Side-chain variation in a minibinder directed at LptC

The target is LptC, the periplasmic protein of the LPS export ABC transporter of Gammaproteobacteria.

Target sequence: MKRQLIGLFFIAAALLSLGWWMNRLMQPEEARTPGVRHDPDSYAEELVVQTYDEQGALKQRLQSRGMRHFEKTGITELQQPVLWHYNQQSPPLQMRAQDGLIRRSEESLHLAGGVVIDRPSGADTAPLHIVTQDLTLHFEDSFATTDGPVRIESDDQWMTATGMEAWLKGPLRLKLLHEVRGYYEFQ

Starting sequence of the 68-residue minibinder: SRAERFARRLREALEENGAVHINAPGFTLDINLDGDFEVEVEDDRVPFYVDVPRDDDDLEPAYIDADD

Backbone model:
Amino acid sequence: MKRQLIGLFFIAAALLSLGWWMNRLMQPEEARTPGVRHDPDSYAEELVVQTYDEQGALKQRLQSRGMRHFEKTGITELQQPVLWHYNQQSPPLQMRAQDGLIRRSEESLHLAGGVVIDRPSGADTAPLHIVTQDLTLHFEDSFATTDGPVRIESDDQWMTATGMEAWLKGPLRLKLLHEVRGYYEFQ
Amino acid sequence: SRAERFARRLREALEENGAVHINAPGFTLDINLDGDFEVEVEDDRVPFYVDVPRDDDDLEPAYIDADD
Repeated sequence: MKRQLIGLFFIAAALLSLGWWMNRLMQPEEARTPGVRHDPDSYAEELVVQTYDEQGALKQRLQSRGMRHFEKTGITELQQPVLWHYNQQSPPLQMRAQDGLIRRSEESLHLAGGVVIDRPSGADTAPLHIVTQDLTLHFEDSFATTDGPVRIESDDQWMTATGMEAWLKGPLRLKLLHEVRGYYEFQ
Repeated sequence: SRAERFARRLREALEENGAVHINAPGFTLDINLDGDFEVEVEDDRVPFYVDVPRDDDDLEPAYIDADD
């Protein structure tokens, strides 16, 4: 069995188990009208989900202040989500937002309400600070996108653009899509 | 100067290849040109603007190092 399939299995299992467990412990949901639900099937006040790579090293950690899961649609809503993406070659990348939404069918996390991405400096890495309005992360490919305004800062350099694509596997790669402006300062 | 070298390399990449791949400590940055660009040198500073398409074409970028 491929180790990447095992890691994906743990993410899916954790989400399903959390929803099932919380539905039994937190509060019974009264499903009186099949097909249409106004309340979540499950919820939590604190969520922590961790995934691991093939070598058993921490790959991602997702926290949120609250979570609401709707089984019929496969949607999970998150309050104040914080996601850490770990790479063995650099300090972890942290992504924060006011709101998050996991769509099971897309295997994606949508961050909204203002998104801040930070990575501290390391031995061979400059600090990185990115601000945007929303961001969609695709879990399988570790690929993130936004169509909104983006500001990137690293030390004395900055760049702005409309739209960005980011590849998080391996060395971080950023692609700026429109109206790119930048500023490099040398000392 | 370093600023003049960086600006020259950036300008050449955009003029000759229509694309640039900038290597910085800990991340890389891709920019594709689909219009005008402006690259200035103001002492040790290089402000720039690049008119970039939304589509990701098969461009062969020029590679430059931000620390060079």

All structures and effects on binding described here are computed predictions, and none is a laboratory measurement.

The first step applies P53G to the starting design. P53 lies in a binder loop and only grazes L177 and H178 of the target. If the binder undergoes this swap, the complex is predicted to form far less readily, so the starting design remains the current lead. The variant has no reliable placement on the target. Since proline makes so little contact, the likely cost lies in the backbone, to which glycine gives much more freedom.

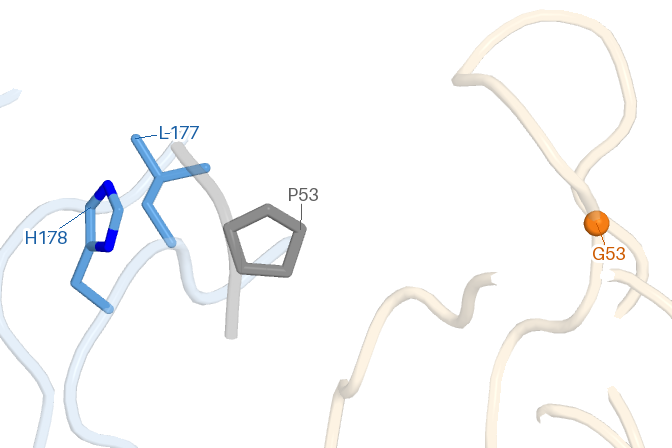
P53G laid onto the earlier design's pose beside target L177 and H178, with the old side chain gray, the new one orange and target residues blue. Each close-up shows one of several predicted models, with close polar atoms joined by dashes; only those that persist from model to model count as bonds in the text.

The second step, V52A, shortens the neighboring loop residue. The valine rests against target L177 and V180, and its backbone hydrogen-bonds to H178. With V52A, the binder is predicted to hold the target more tightly, and this variant becomes the current lead. Alanine keeps the hydrogen bond but gives up both packing contacts, so contacts alone do not explain the gain. Possibly a small, unbranched side chain lets the loop settle with less strain.

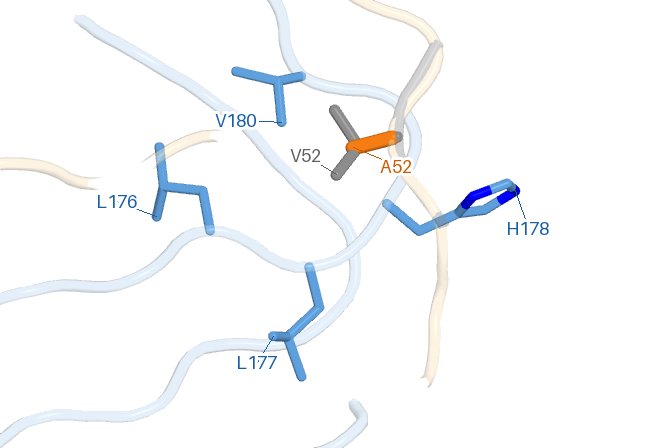
V52A with target L176, L177, H178 and V180.

L29V alters the binder's second strand, where leucine lies against a hydrophobic patch formed by target M159, L174 and L176. The L29V variant is one to keep: it is predicted to bind better, and the swap joins V52A in the current lead. Valine still meets M159 and L176. In this structure neither it nor binder F27 packs against L174, binder D56 loses its salt bridge to target K175, and binder D55 approaches the like-charged target E165. None of this is an obvious benefit, but valine's preference for β-strands and its compact shape may suit the site.

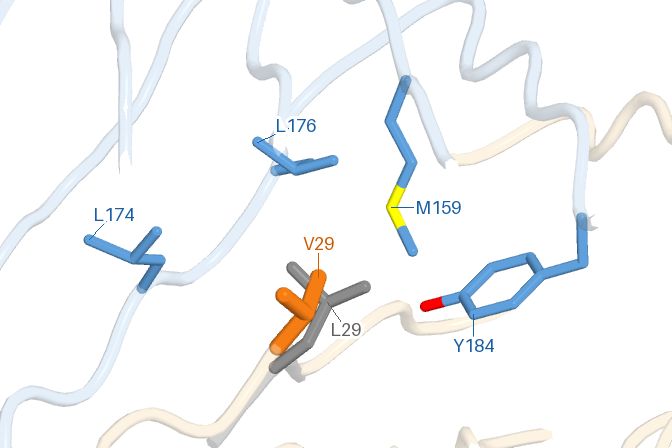
L29V with target M159, L174, L176 and Y184.

In the binder's first helix, R2K replaces an arginine that leans on target F186. In summary, R2K is a neutral change for predicted binding, and it is not carried forward. Lysine makes the same contact, presumably because both residues offer the ring a flexible aliphatic stem ending in a positive charge. The close approach of binder D55 to target E165 disappears without evident benefit.

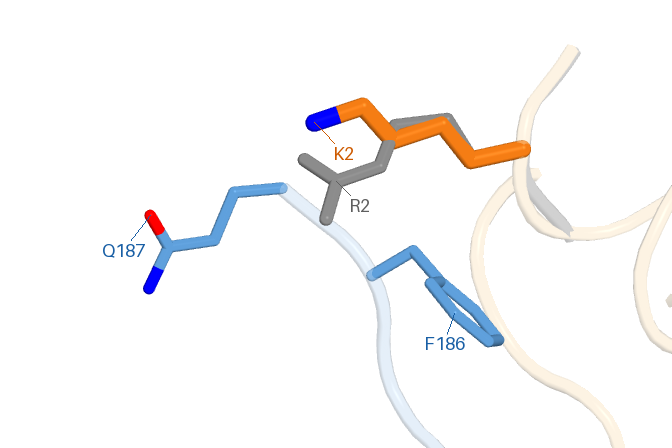
R2K with target F186 and Q187.

The next step is F48K, in the binder's fourth strand. The phenylalanine packs against target M159, G182 and Y184 and shares a backbone hydrogen bond with G182. The upshot for this variant is that it is expected to bind far worse, and F48 stays. No dependable bound arrangement emerges. Lysine would remove the aromatic ring and bring a charge into a largely nonpolar site, which is a plausible cause of the loss.

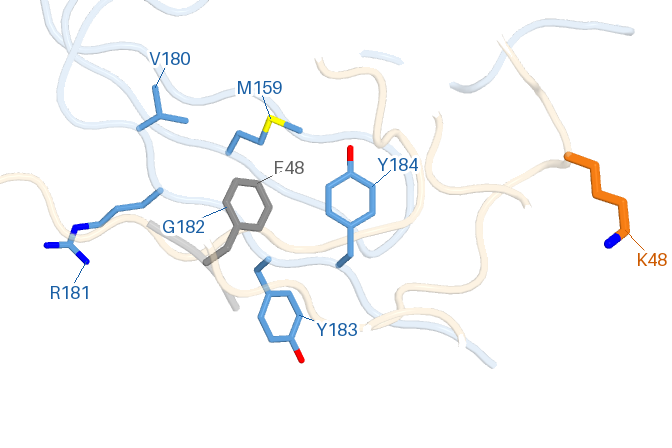
F48K laid onto the earlier design's pose, with target M159 and V180 through Y184.

A52Y returns to the binder loop, where alanine contributes a backbone hydrogen bond to target H178. In the case of A52Y, predicted binding suffers, and the current lead keeps alanine. The hydrogen bond is lost, and tyrosine makes only glancing contact with target E179. Binder D55 again moves clear of target E165, which does not compensate. Alanine thus ranks above both valine and tyrosine, suggesting that bulk here hinders the loop's fit against the target.

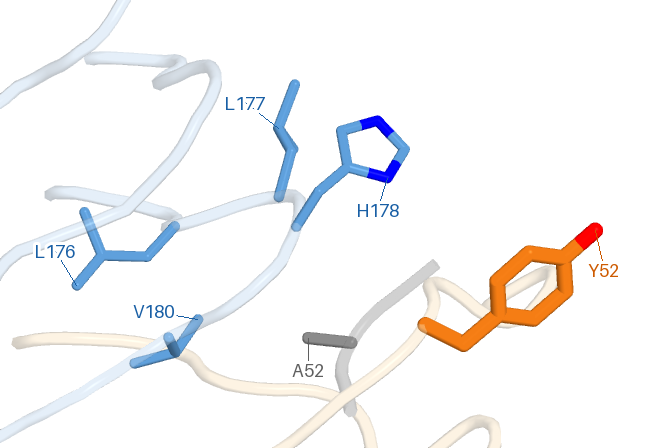
A52Y with target L176, L177, H178 and V180.

P25L changes the loop leading into the binder's second strand. The proline sits against target T125 and A126, with a main-chain hydrogen bond to A126. If the binder takes this swap, the complex is expected to form less readily, so proline is retained. Leucine preserves all these contacts, and the like-charge pairing of binder D55 with target E165 is relieved, so the contacts do not account for the decline. Proline's ring may help by shaping the turn before binding.

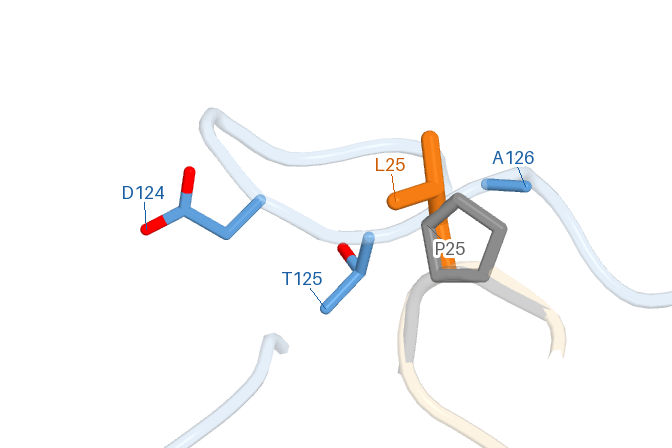
P25L with target D124, T125 and A126.

R2W places tryptophan at the helical position where the binder's arginine meets target F186. With R2W, the binder is predicted to hold the target far less tightly, and the swap is discarded. The complex is too uncertain for new contacts to be assigned. Given that lysine is tolerated, the position may need a flexible or positively charged side chain. An aromatic neighbor on the target does not guarantee that another ring will fit.

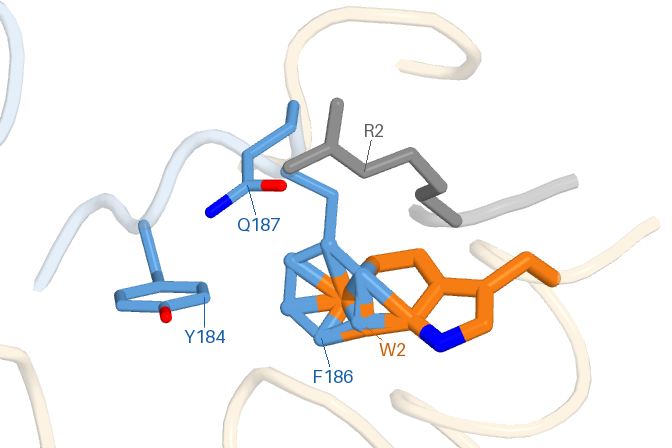
R2W with target Y184, F186 and Q187.

T28S removes a methyl group from the binder's second strand, at a residue whose backbone pairs with those of target L172 and L174. The T28S variant brings neither gain nor loss in predicted binding, and the current lead keeps threonine. Serine maintains the pairing, as is reasonable for bonds made by the main chain. Elsewhere, binder D56 regains its salt bridge with target K175 and binder D55 parts from target E165, with no net effect.

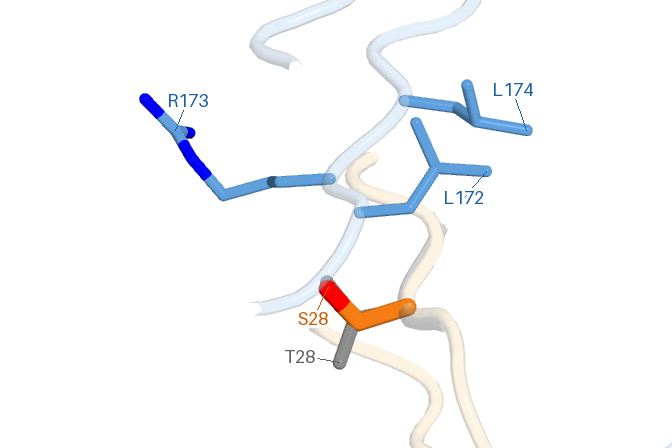
T28S with target L172, R173 and L174.

P53S revisits the binder's loop proline, which lightly brushes target L177 and H178. In summary, P53S is a predicted improvement, and it enters the current lead alongside L29V and V52A. Serine forms a backbone hydrogen bond with the backbone of target L177. The adjacent binder residue, R54, gains salt bridges to target D147 and E165 and a backbone hydrogen bond to K175, while binder D55 no longer sits close to E165. Replacing proline frees an amide NH and relaxes the backbone, which probably lets the loop present a positive charge to this acidic patch. Glycine also has that NH but fared poorly in the starting design, perhaps because it leaves the loop too mobile.

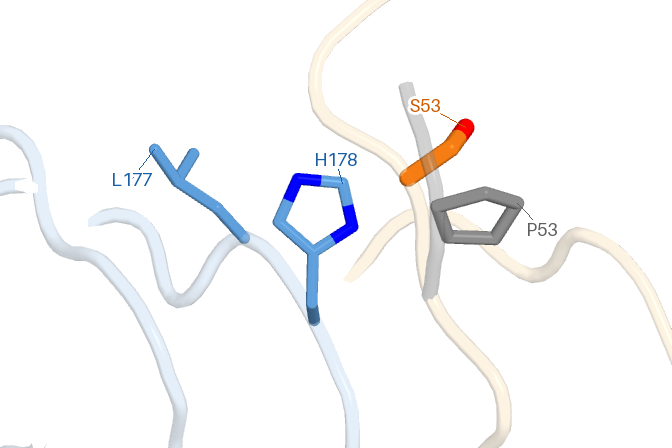
P53S with target L177 and H178.

P25T puts a polar, β-branched residue in place of the binder proline that contacts target T125 and hydrogen-bonds to A126. What emerges is a variant predicted to bind far worse, leaving the current lead unchanged. It cannot be positioned on the target with confidence. Both leucine and threonine fall short of proline, which supports the inference that this turn depends on backbone restraint, and threonine's branching may disturb it further.

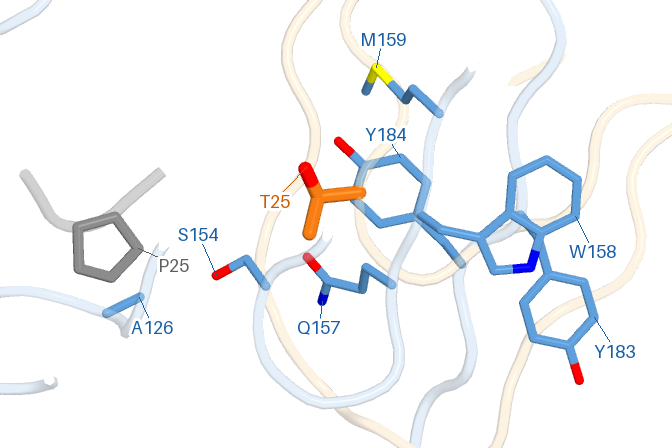
P25T laid onto the earlier design's pose, with target residues including A126, S154, M159 and Y184.

Y49E introduces an acid into the binder's fourth strand, where tyrosine lies across target E179 and R181. As for this swap, predicted binding is essentially unaffected, and tyrosine stays. Glutamate loses the contact with E179 but still packs against R181 and forms a salt bridge with it. The new charge pair may simply offset the lost aromatic packing.

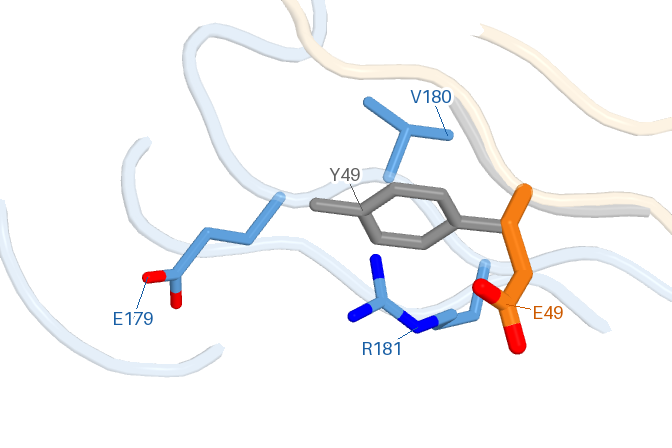
Y49E with target E179, V180 and R181.

D30F exchanges an acid for an aromatic residue in the binder's second strand. In the current lead, D30 pairs through its backbone with target L174 and L176 and rests against K175. If the binder undergoes D30F, the modelled complex forms far less readily, and the swap is rejected. No trustworthy pose is obtained. Side chains alternate between the faces of a strand, so while binder V29 faces hydrophobic residues, position 30 lies toward target R173 and K175. That basic surface probably suits a small acid much better than a bulky nonpolar ring.

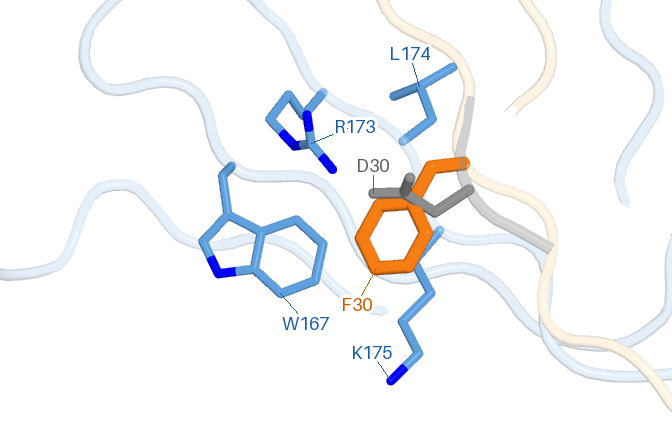
D30F with target W167, R173, L174 and K175.

V29M lengthens the preceding binder residue, which in the current lead touches target M159, L174 and L176. With V29M, the binder is computed to bind far less tightly, so valine remains. The prediction does not settle on a credible complex. Valine outranks both leucine and methionine, which implies that hydrophobicity is not sufficient here. A short, β-branched side chain may support the strand while letting the two backbones stay close.

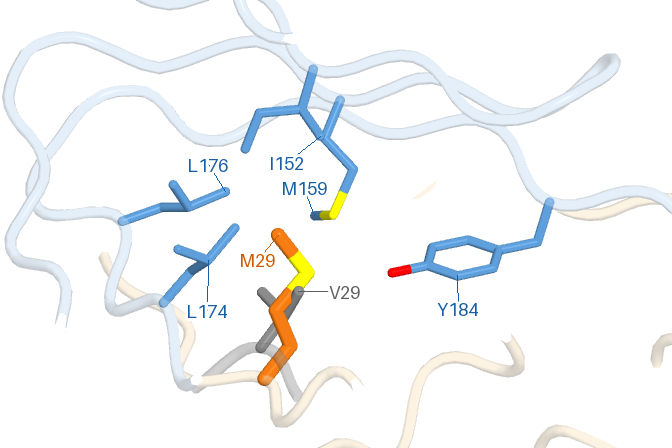
V29M with target I152, M159, L174, L176 and Y184.

F48W enlarges the ring that the binder's fourth strand sets against target M159, G182 and Y184. The F48W variant is one to drop, as its predicted binding is far worse. It yields no reliable pose from which to read contacts. Because tryptophan, like lysine, is poorly tolerated, the site appears to select for size and shape as well as nonpolar character. The space over target G182 may accommodate a phenyl ring but not an indole.

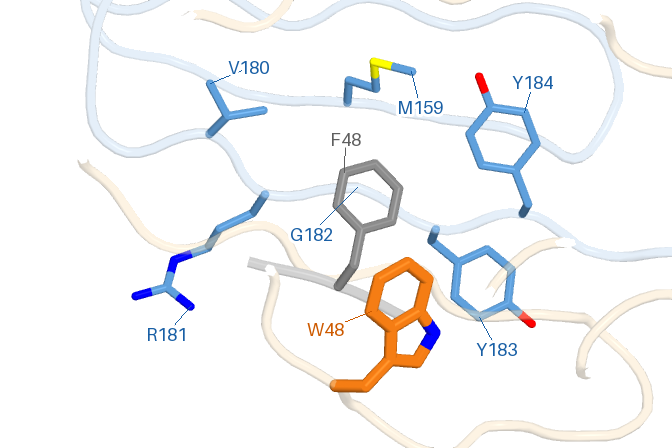
F48W laid onto the earlier design's pose, with target M159 and V180 through Y184.

S53A removes the hydroxyl from the binder's loop serine, whose backbone hydrogen-bonds to target L177. In summary, S53A is predicted to be neutral, and the current lead keeps serine. Alanine makes the same backbone bond. The hydroxyl therefore seems dispensable, and the earlier gain probably reflects a backbone that is freer than proline's but more restrained than glycine's.

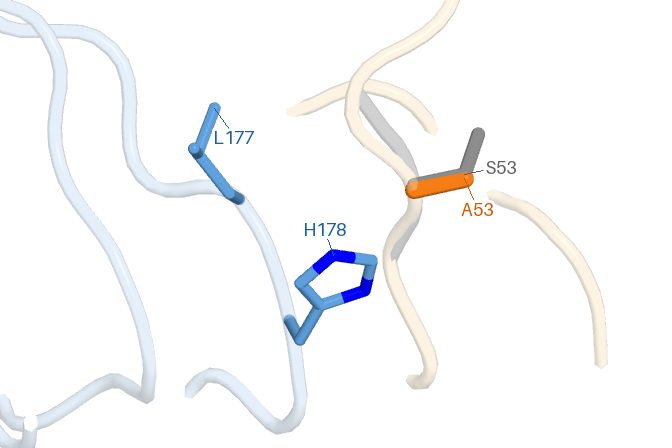
S53A with target L177 and H178.

The best design overall is L29V+V52A+P53S. It is predicted to bind far better than the starting design, and its interface is modelled with confidence.

Final sequence: SRAERFARRLREALEENGAVHINAPGFTVDINLDGDFEVEVEDDRVPFYVDASRDDDDLEPAYIDADD

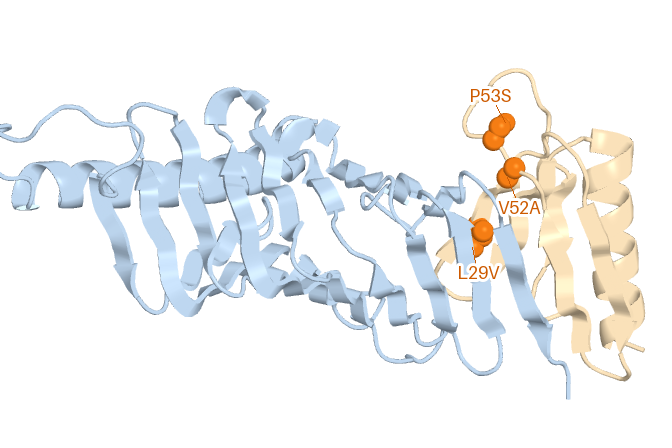
The whole final complex, with the target pale blue, the binder pale orange and the side chains that differ from the start as orange spheres.

Taken together, the predictions favor a binder that pairs two of its strands with strands of LptC. Binder residues 28 and 30 hydrogen-bond to the backbone of target L172, L174 and L176, while residues 44, 46, 48 and 50 follow the target from F186 back to V180. Between these pairings, the surface around target M159 favors closely fitted hydrophobic side chains, namely valine at binder position 29 and phenylalanine at 48. Binder F27 and I31 add further packing, although neither is varied here.

Around this core, the preferred binder residues are proline at 25, aspartate at 30 beside target K175, and arginine or lysine at 2 against target F186. The loop next to target L177 and H178 does best with alanine at 52 and serine or alanine at 53, an arrangement in which binder R54 reaches target D147 and E165. Position 28 accepts threonine or serine, and position 49 tyrosine or glutamate. The predictions disfavor longer side chains at 29, lysine or tryptophan at 48, aromatic bulk at 2, 30 or 52, replacement of the proline at 25, and glycine or proline at 53.